Q: The target is thiamine-phosphate synthase from Bacteroidota: MISKIQYISQPDSRGSHITNVQKALDAGCTWIQLRIKNKPLDWVYREAESAKVLCKSYQSRLIINDFIQLAKDLDSDGVHLGLQDGSVTVAREILGWDKIIGGTANTFDDVVKRSGEQVDYIGLGPYAFTQTKEKLSPILGLLSYEQILAQMKVSGINIPIIAIGGIQIKDMRALSKLGIYGFAISGLLNSLSNPEDIFGMLLKQ

The starting minibinder is: MTPEEYKARLDELAENATPDEMKEAADIMGRELKREKRAAQAAGDTEAANEYLAIRFRANDLDMLMGYLKALERKRKRGRQ

Here is the predicted structure of the unmutated complex.
Amino acid sequence: MISKIQYISQPDSRGSHITNVQKALDAGCTWIQLRIKNKPLDWVYREAESAKVLCKSYQSRLIINDFIQLAKDLDSDGVHLGLQDGSVTVAREILGWDKIIGGTANTFDDVVKRSGEQVDYIGLGPYAFTQTKEKLSPILGLLSYEQILAQMKVSGINIPIIAIGGIQIKDMRALSKLGIYGFAISGLLNSLSNPEDIFGMLLKQ
Amino acid sequence: MTPEEYKARLDELAENATPDEMKEAADIMGRELKREKRAAQAAGDTEAANEYLAIRFRANDLDMLMGYLKALERKRKRGRQ
Repeated sequence: MISKIQYISQPDSRGSHITNVQKALDAGCTWIQLRIKNKPLDWVYREAESAKVLCKSYQSRLIINDFIQLAKDLDSDGVHLGLQDGSVTVAREILGWDKIIGGTANTFDDVVKRSGEQVDYIGLGPYAFTQTKEKLSPILGLLSYEQILAQMKVSGINIPIIAIGGIQIKDMRALSKLGIYGFAISGLLNSLSNPEDIFGMLLKQ
Repeated sequence: MTPEEYKARLDELAENATPDEMKEAADIMGRELKREKRAAQAAGDTEAANEYLAIRFRANDLDMLMGYLKALERKRKRGRQ
């Protein structure tokens, strides 16, 4: 199952992701992507084990970024694969059809690729500038989203699109009107005094 | 199950389920609906495939609503003084 809001984890000042995952869960997020970069694999395994225990106690879904074998070993709810990560075909062989596999797309050609790979959702971005990532692909903006969604419709591609990269609350209404299924957020959720208000706002739409 | 049967199940859950029951049911239904969509698509039944997908989105929306209400209740219990 997928949700309209996915939280993508960020490390705290000590490098741990757990405090920020806890905050997202307390806000009502039911869909967590654990995204750990630039750490030894054994460190990633330990952090992911802690994240799984935490997500299970909230009955929330845990998606592992990049690490297919970790997702299998942990029995997470699925994996999310960027364009430079492992093969979706291999991930499906390892994880099966009951697990969620998401894929990043930056262009319509990427969307076609992800559709052929039969991902469960597409993370399309970046929508706008964000300092959350070390390297940012070219910004799409609202017009590129509209064009890509129109091309999807013409091509008969109906995989859920999750908008990602620099999403602000003010952007969500316009993107939803274009037919975006949901949003992946990170720093935005961490910056809000009342992060649960995002969910209330989306339910009113 | 048929799309009609899934819709009736979702209505029952909306009326009777706790947030935890809804989350568990949505997980099970989500996997089933994904299998049904694949089968309908392989059989060339585009209308049924789209209907199973739409029901899956309804289940996701209900689960998000229940999660939001649970989070709001936690905020009230911590108290604002």

All structures and effects on binding here are computed, and none has been tested experimentally.

If we swap in the variant with A to E at position 26, does the binder hold onto the target any differently?

A: Yes, it is predicted to lose hold, so the starting design remains the running best. The position lies in helix 2, but neither version can be placed reliably on the target, so contacts cannot explain the drop.

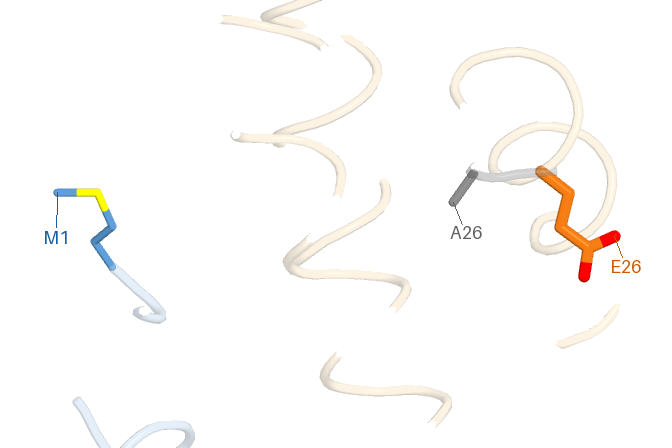
A to E at position 26, with the old side chain in gray, the new one in orange and target M1 in blue. Only one of the repeated predictions is pictured each time, with dashes for its possible hydrogen bonds; the discussion ignores those that don't recur across predictions.

Q: How does A to S at position 14 change affinity for the target?

A: It is predicted to raise it greatly, and S14 is carried forward. The model now settles on a binding arrangement. Yet this serine, which adds a hydroxyl in helix 1, makes no consistent contact with the target, so any effect is presumably indirect.

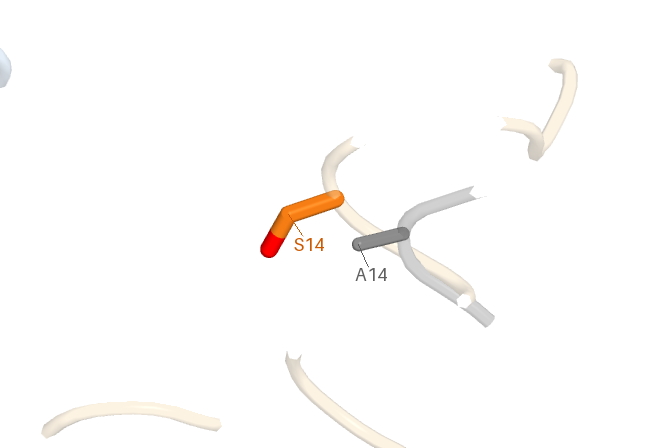
A to S at position 14, with no target residue near enough to show.

Q: What does A to V at position 59 do to binding?

A: It strengthens predicted binding, and V59 joins the running best. In helix 3, alanine and valine alike only graze target M1. Elsewhere, binder A26 comes to rest against M1 and binder K75 against target E196, while binder D27 loses its salt bridge to target R61 and binder N60 leaves M1. The bulkier valine may subtly change how the helices sit.

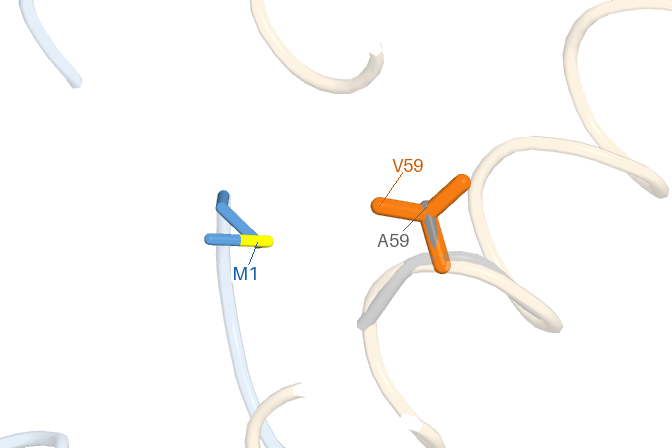
A to V at position 59, beside target M1.

Q: Is K to F at position 34 likely to be harmful to binding?

A: Yes, it is predicted to be very harmful. From helix 2, the lysine forms a salt bridge with target D120 and hydrogen bonds to the backbone of target W97 and K99. Phenylalanine merely lies against D120, and binder A26 and K75 lose their packing too. The lysine's polar bonds seem to outweigh the cost of sitting near the target's positive R92.

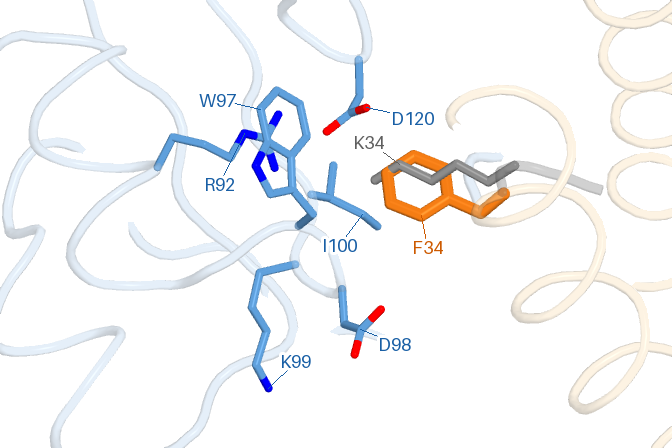
K to F at position 34, with target R92, W97, K99 and D120.

Q: Does N to M at position 60 weaken the interaction between the binder and the target?

A: Yes, the modelled interaction weakens sharply. This helix 3 asparagine nestles against target I2 and hydrogen bonds to both the I2 backbone and target Y181. With methionine, the binder no longer has a dependable placement. The longer, nonpolar side chain cannot reproduce an amide's hydrogen bonds, which may help fix the helix in position.

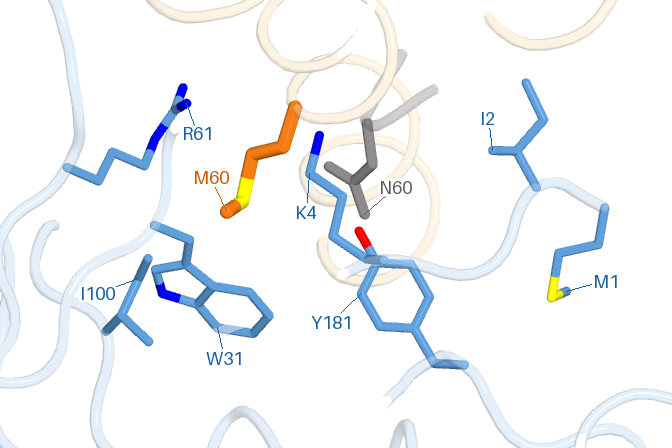
N to M at position 60, among target residues including M1, I2 and Y181.

Q: I'm deciding whether to order the variant with K to Q at position 75. Does it bind better or worse than the running best?

A: Far worse, according to the prediction. Late in helix 3, the lysine hydrogen bonds to target N194 and lies along target E196, forming a salt bridge with it. Glutamine offers only a hydrogen bond to E196, which suggests that a neutral polar group is a poor stand-in for the positive charge.

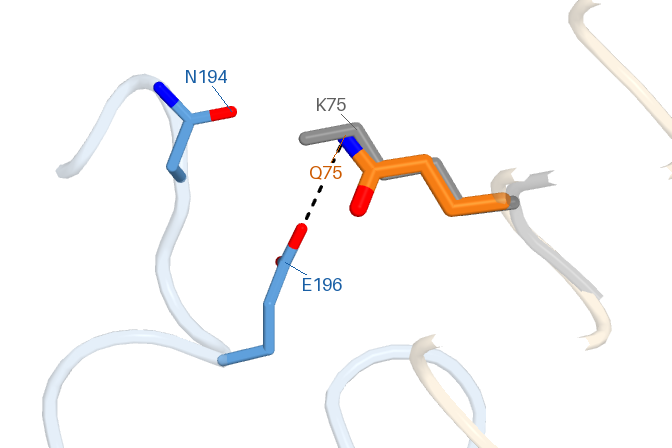
K to Q at position 75, with target N194 and E196.

Q: If we swap in M to I at position 64, does the binder hold on any differently?

A: Yes, it is expected to lose much of its hold. The helix 3 methionine fits against target K4, F199, L202 and L203, whereas isoleucine reaches only K4 and L203. A long, flexible chain probably covers this largely hydrophobic patch better than a shorter, branched one. New salt bridges, from binder D27 to target R61 and binder R56 to target D120, do not compensate.

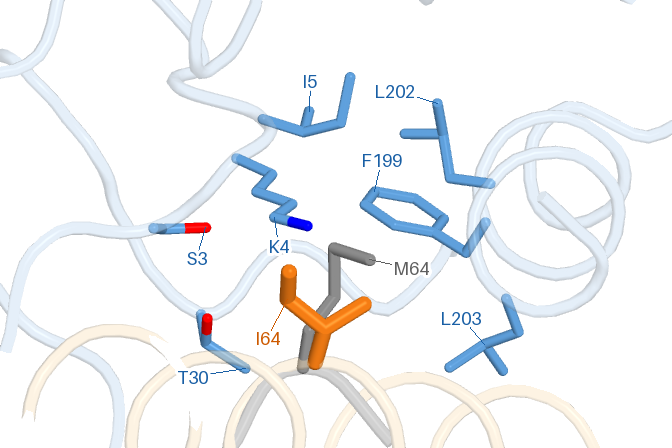
M to I at position 64, facing target K4, F199, L202 and L203.

Q: How does Y to T at position 68 change affinity?

A: Computed affinity falls steeply. The tyrosine, also in helix 3, spreads across E196, F199, G200 and L203 on a target helix. Threonine loses all of these, instead touching target G28 and hydrogen bonding to its backbone. Binder A71 and R74 also lose contacts with target A27 and D26, respectively. The broad ring seems to supply a surface that threonine is too small to match.

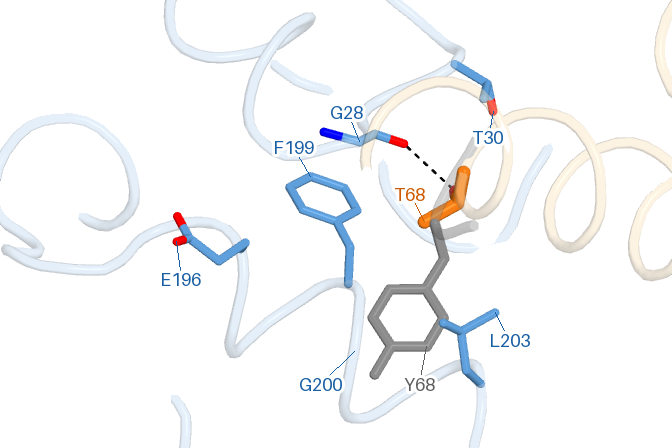
Y to T at position 68, with target G28, E196, F199, G200 and L203.

Q: What does G to H at position 67 do to binding?

A: Nothing notable; predicted binding holds steady, and the glycine stays. In helix 3, it only skims target G28 and T30. Histidine presses against both and hydrogen bonds to target S60 and the backbone of target Y58 and Q59. However, binder D63 loses its hydrogen bond to T30, among other shifts, so gains and losses may cancel.

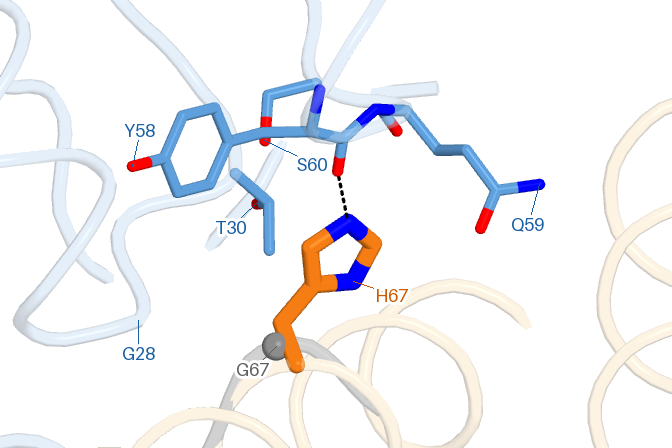
G to H at position 67, with target G28, T30, Y58, Q59 and S60.

Q: Is P to K at position 3 likely to harm binding?

A: No, it is predicted to be beneficial, and K3 joins S14 and V59 in the running best. Neither residue has a lasting contact with the target, so the interface does not explain this round. Removing proline's backbone constraint or adding a charge at the start of helix 1 could act on the binder's own fold.

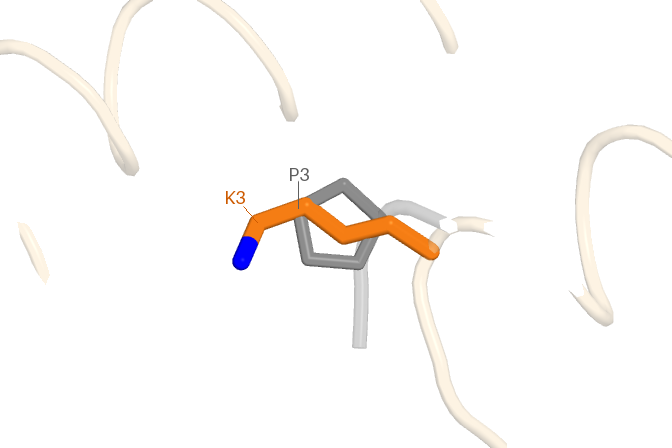
P to K at position 3, with no target residue close enough to appear.

Q: Does R to Y at position 38 weaken the interaction?

A: No, the modelled interaction is essentially unaffected, and the arginine is kept. Both side chains lean from helix 2 onto target W97. Arginine's flat guanidinium group and tyrosine's ring can each lie against a tryptophan, which may be why either serves.

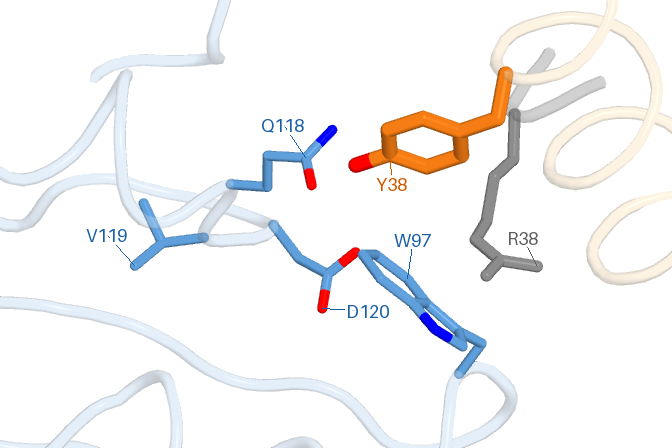
R to Y at position 38, with target W97, Q118, V119 and D120.

Q: I'm considering ordering the variant with R to L at position 35. Does it bind better or worse than the running best?

A: Worse; predicted binding drops. This helix 2 arginine forms a salt bridge with target D98, while leucine finds no stable partner. Neighbouring binder K34 also loses its hydrogen bond to the backbone of target K99. The charge pair probably helps hold the helix against that target loop.

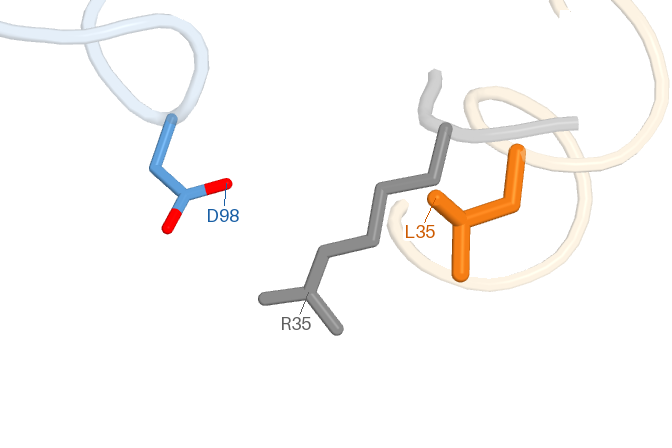
R to L at position 35, with target D98.

Q: If we swap in A to Y at position 26, does the binder's hold change?

A: Yes, its predicted hold loosens. The helix 2 alanine now sits snugly against target M1, which tyrosine only brushes despite its size. Binder M64 also loses contact with target L202. Since glutamate fared worse here too, albeit in the starting design, a small side chain appears to suit this spot.

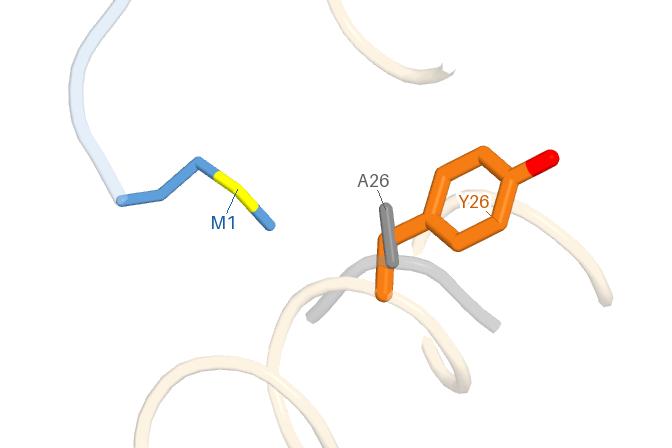
A to Y at position 26, beside target M1.

Q: How does K to I at position 75 change affinity?

A: It is expected to lower it greatly. Isoleucine still rests against target E196, but the salt bridge and the hydrogen bond to target N194 are gone. Glutamine offered a hydrogen bond and isoleucine offers packing, and neither suffices, so charge is probably what matters at this end of helix 3.

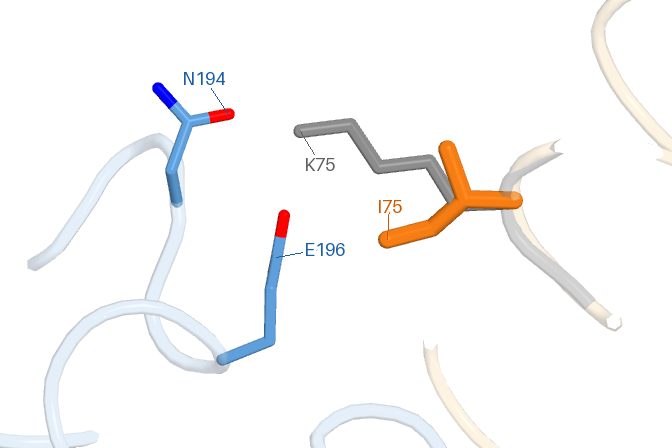
K to I at position 75, with target N194 and E196.

Q: What does D to E at position 27 do to binding?

A: Predicted binding stays about the same, so the substitution is not kept. The helix 2 aspartate scarcely reaches target M1, while the longer glutamate settles against it. The charge is unchanged, and the added contact seems to count for little.

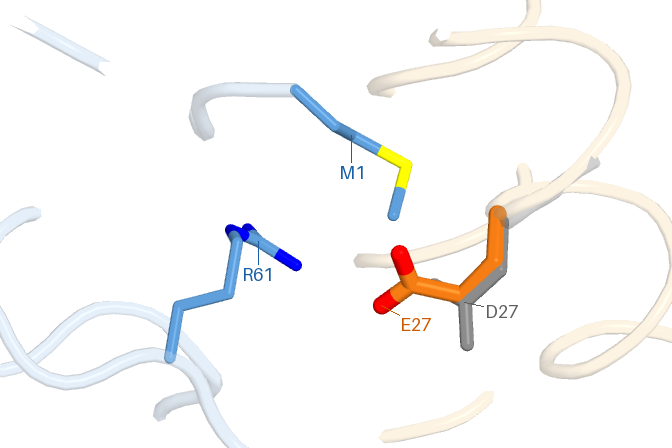
D to E at position 27, with target M1 and R61.

Q: Which design comes out best overall?

A: The one combining P to K at position 3, A to S at position 14 and A to V at position 59. It is predicted to bind far better than the start, with a confidently modelled interface. Its sequence is: MTKEEYKARLDELSENATPDEMKEAADIMGRELKREKRAAQAAGDTEAANEYLAIRFRVNDLDMLMGYLKALERKRKRGRQ

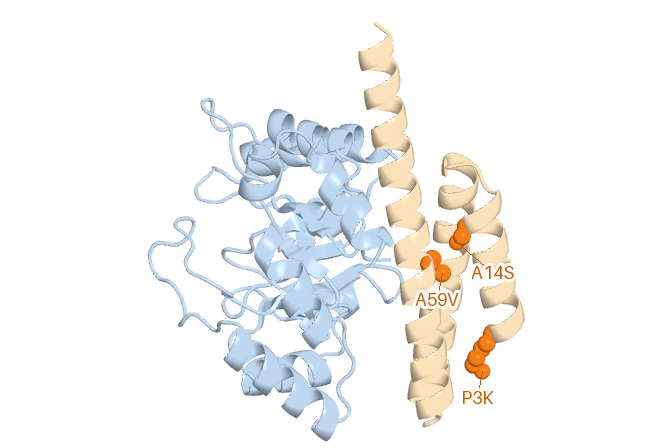
The whole final complex, with the target in pale blue, the binder in pale orange and the substituted side chains as orange spheres.

Q: What does this target want from a binder?

A: The predictions favor an interface carried by helix 3, with support from helix 2. On helix 3, they favor a long, flexible hydrophobic side chain at 64 and a broad aromatic at 68, both covering target F199 and L203. They also favor an amide at 60 for target I2 and Y181, and a positive charge at 75 for target E196.

On helix 2, they favor positive residues at 34 and 35, paired with target D120 and D98, and a small residue at 26 beside target M1. Binder positions 27, 38 and 67 tolerate the substitutions tried, without gain. Binder K3, S14 and V59 are favored, though only V59 touches the target.

The changes to avoid, on these predictions, are neutralizing the charges at 34, 35 or 75, making 60 nonpolar, shortening 64 or 68, and enlarging 26.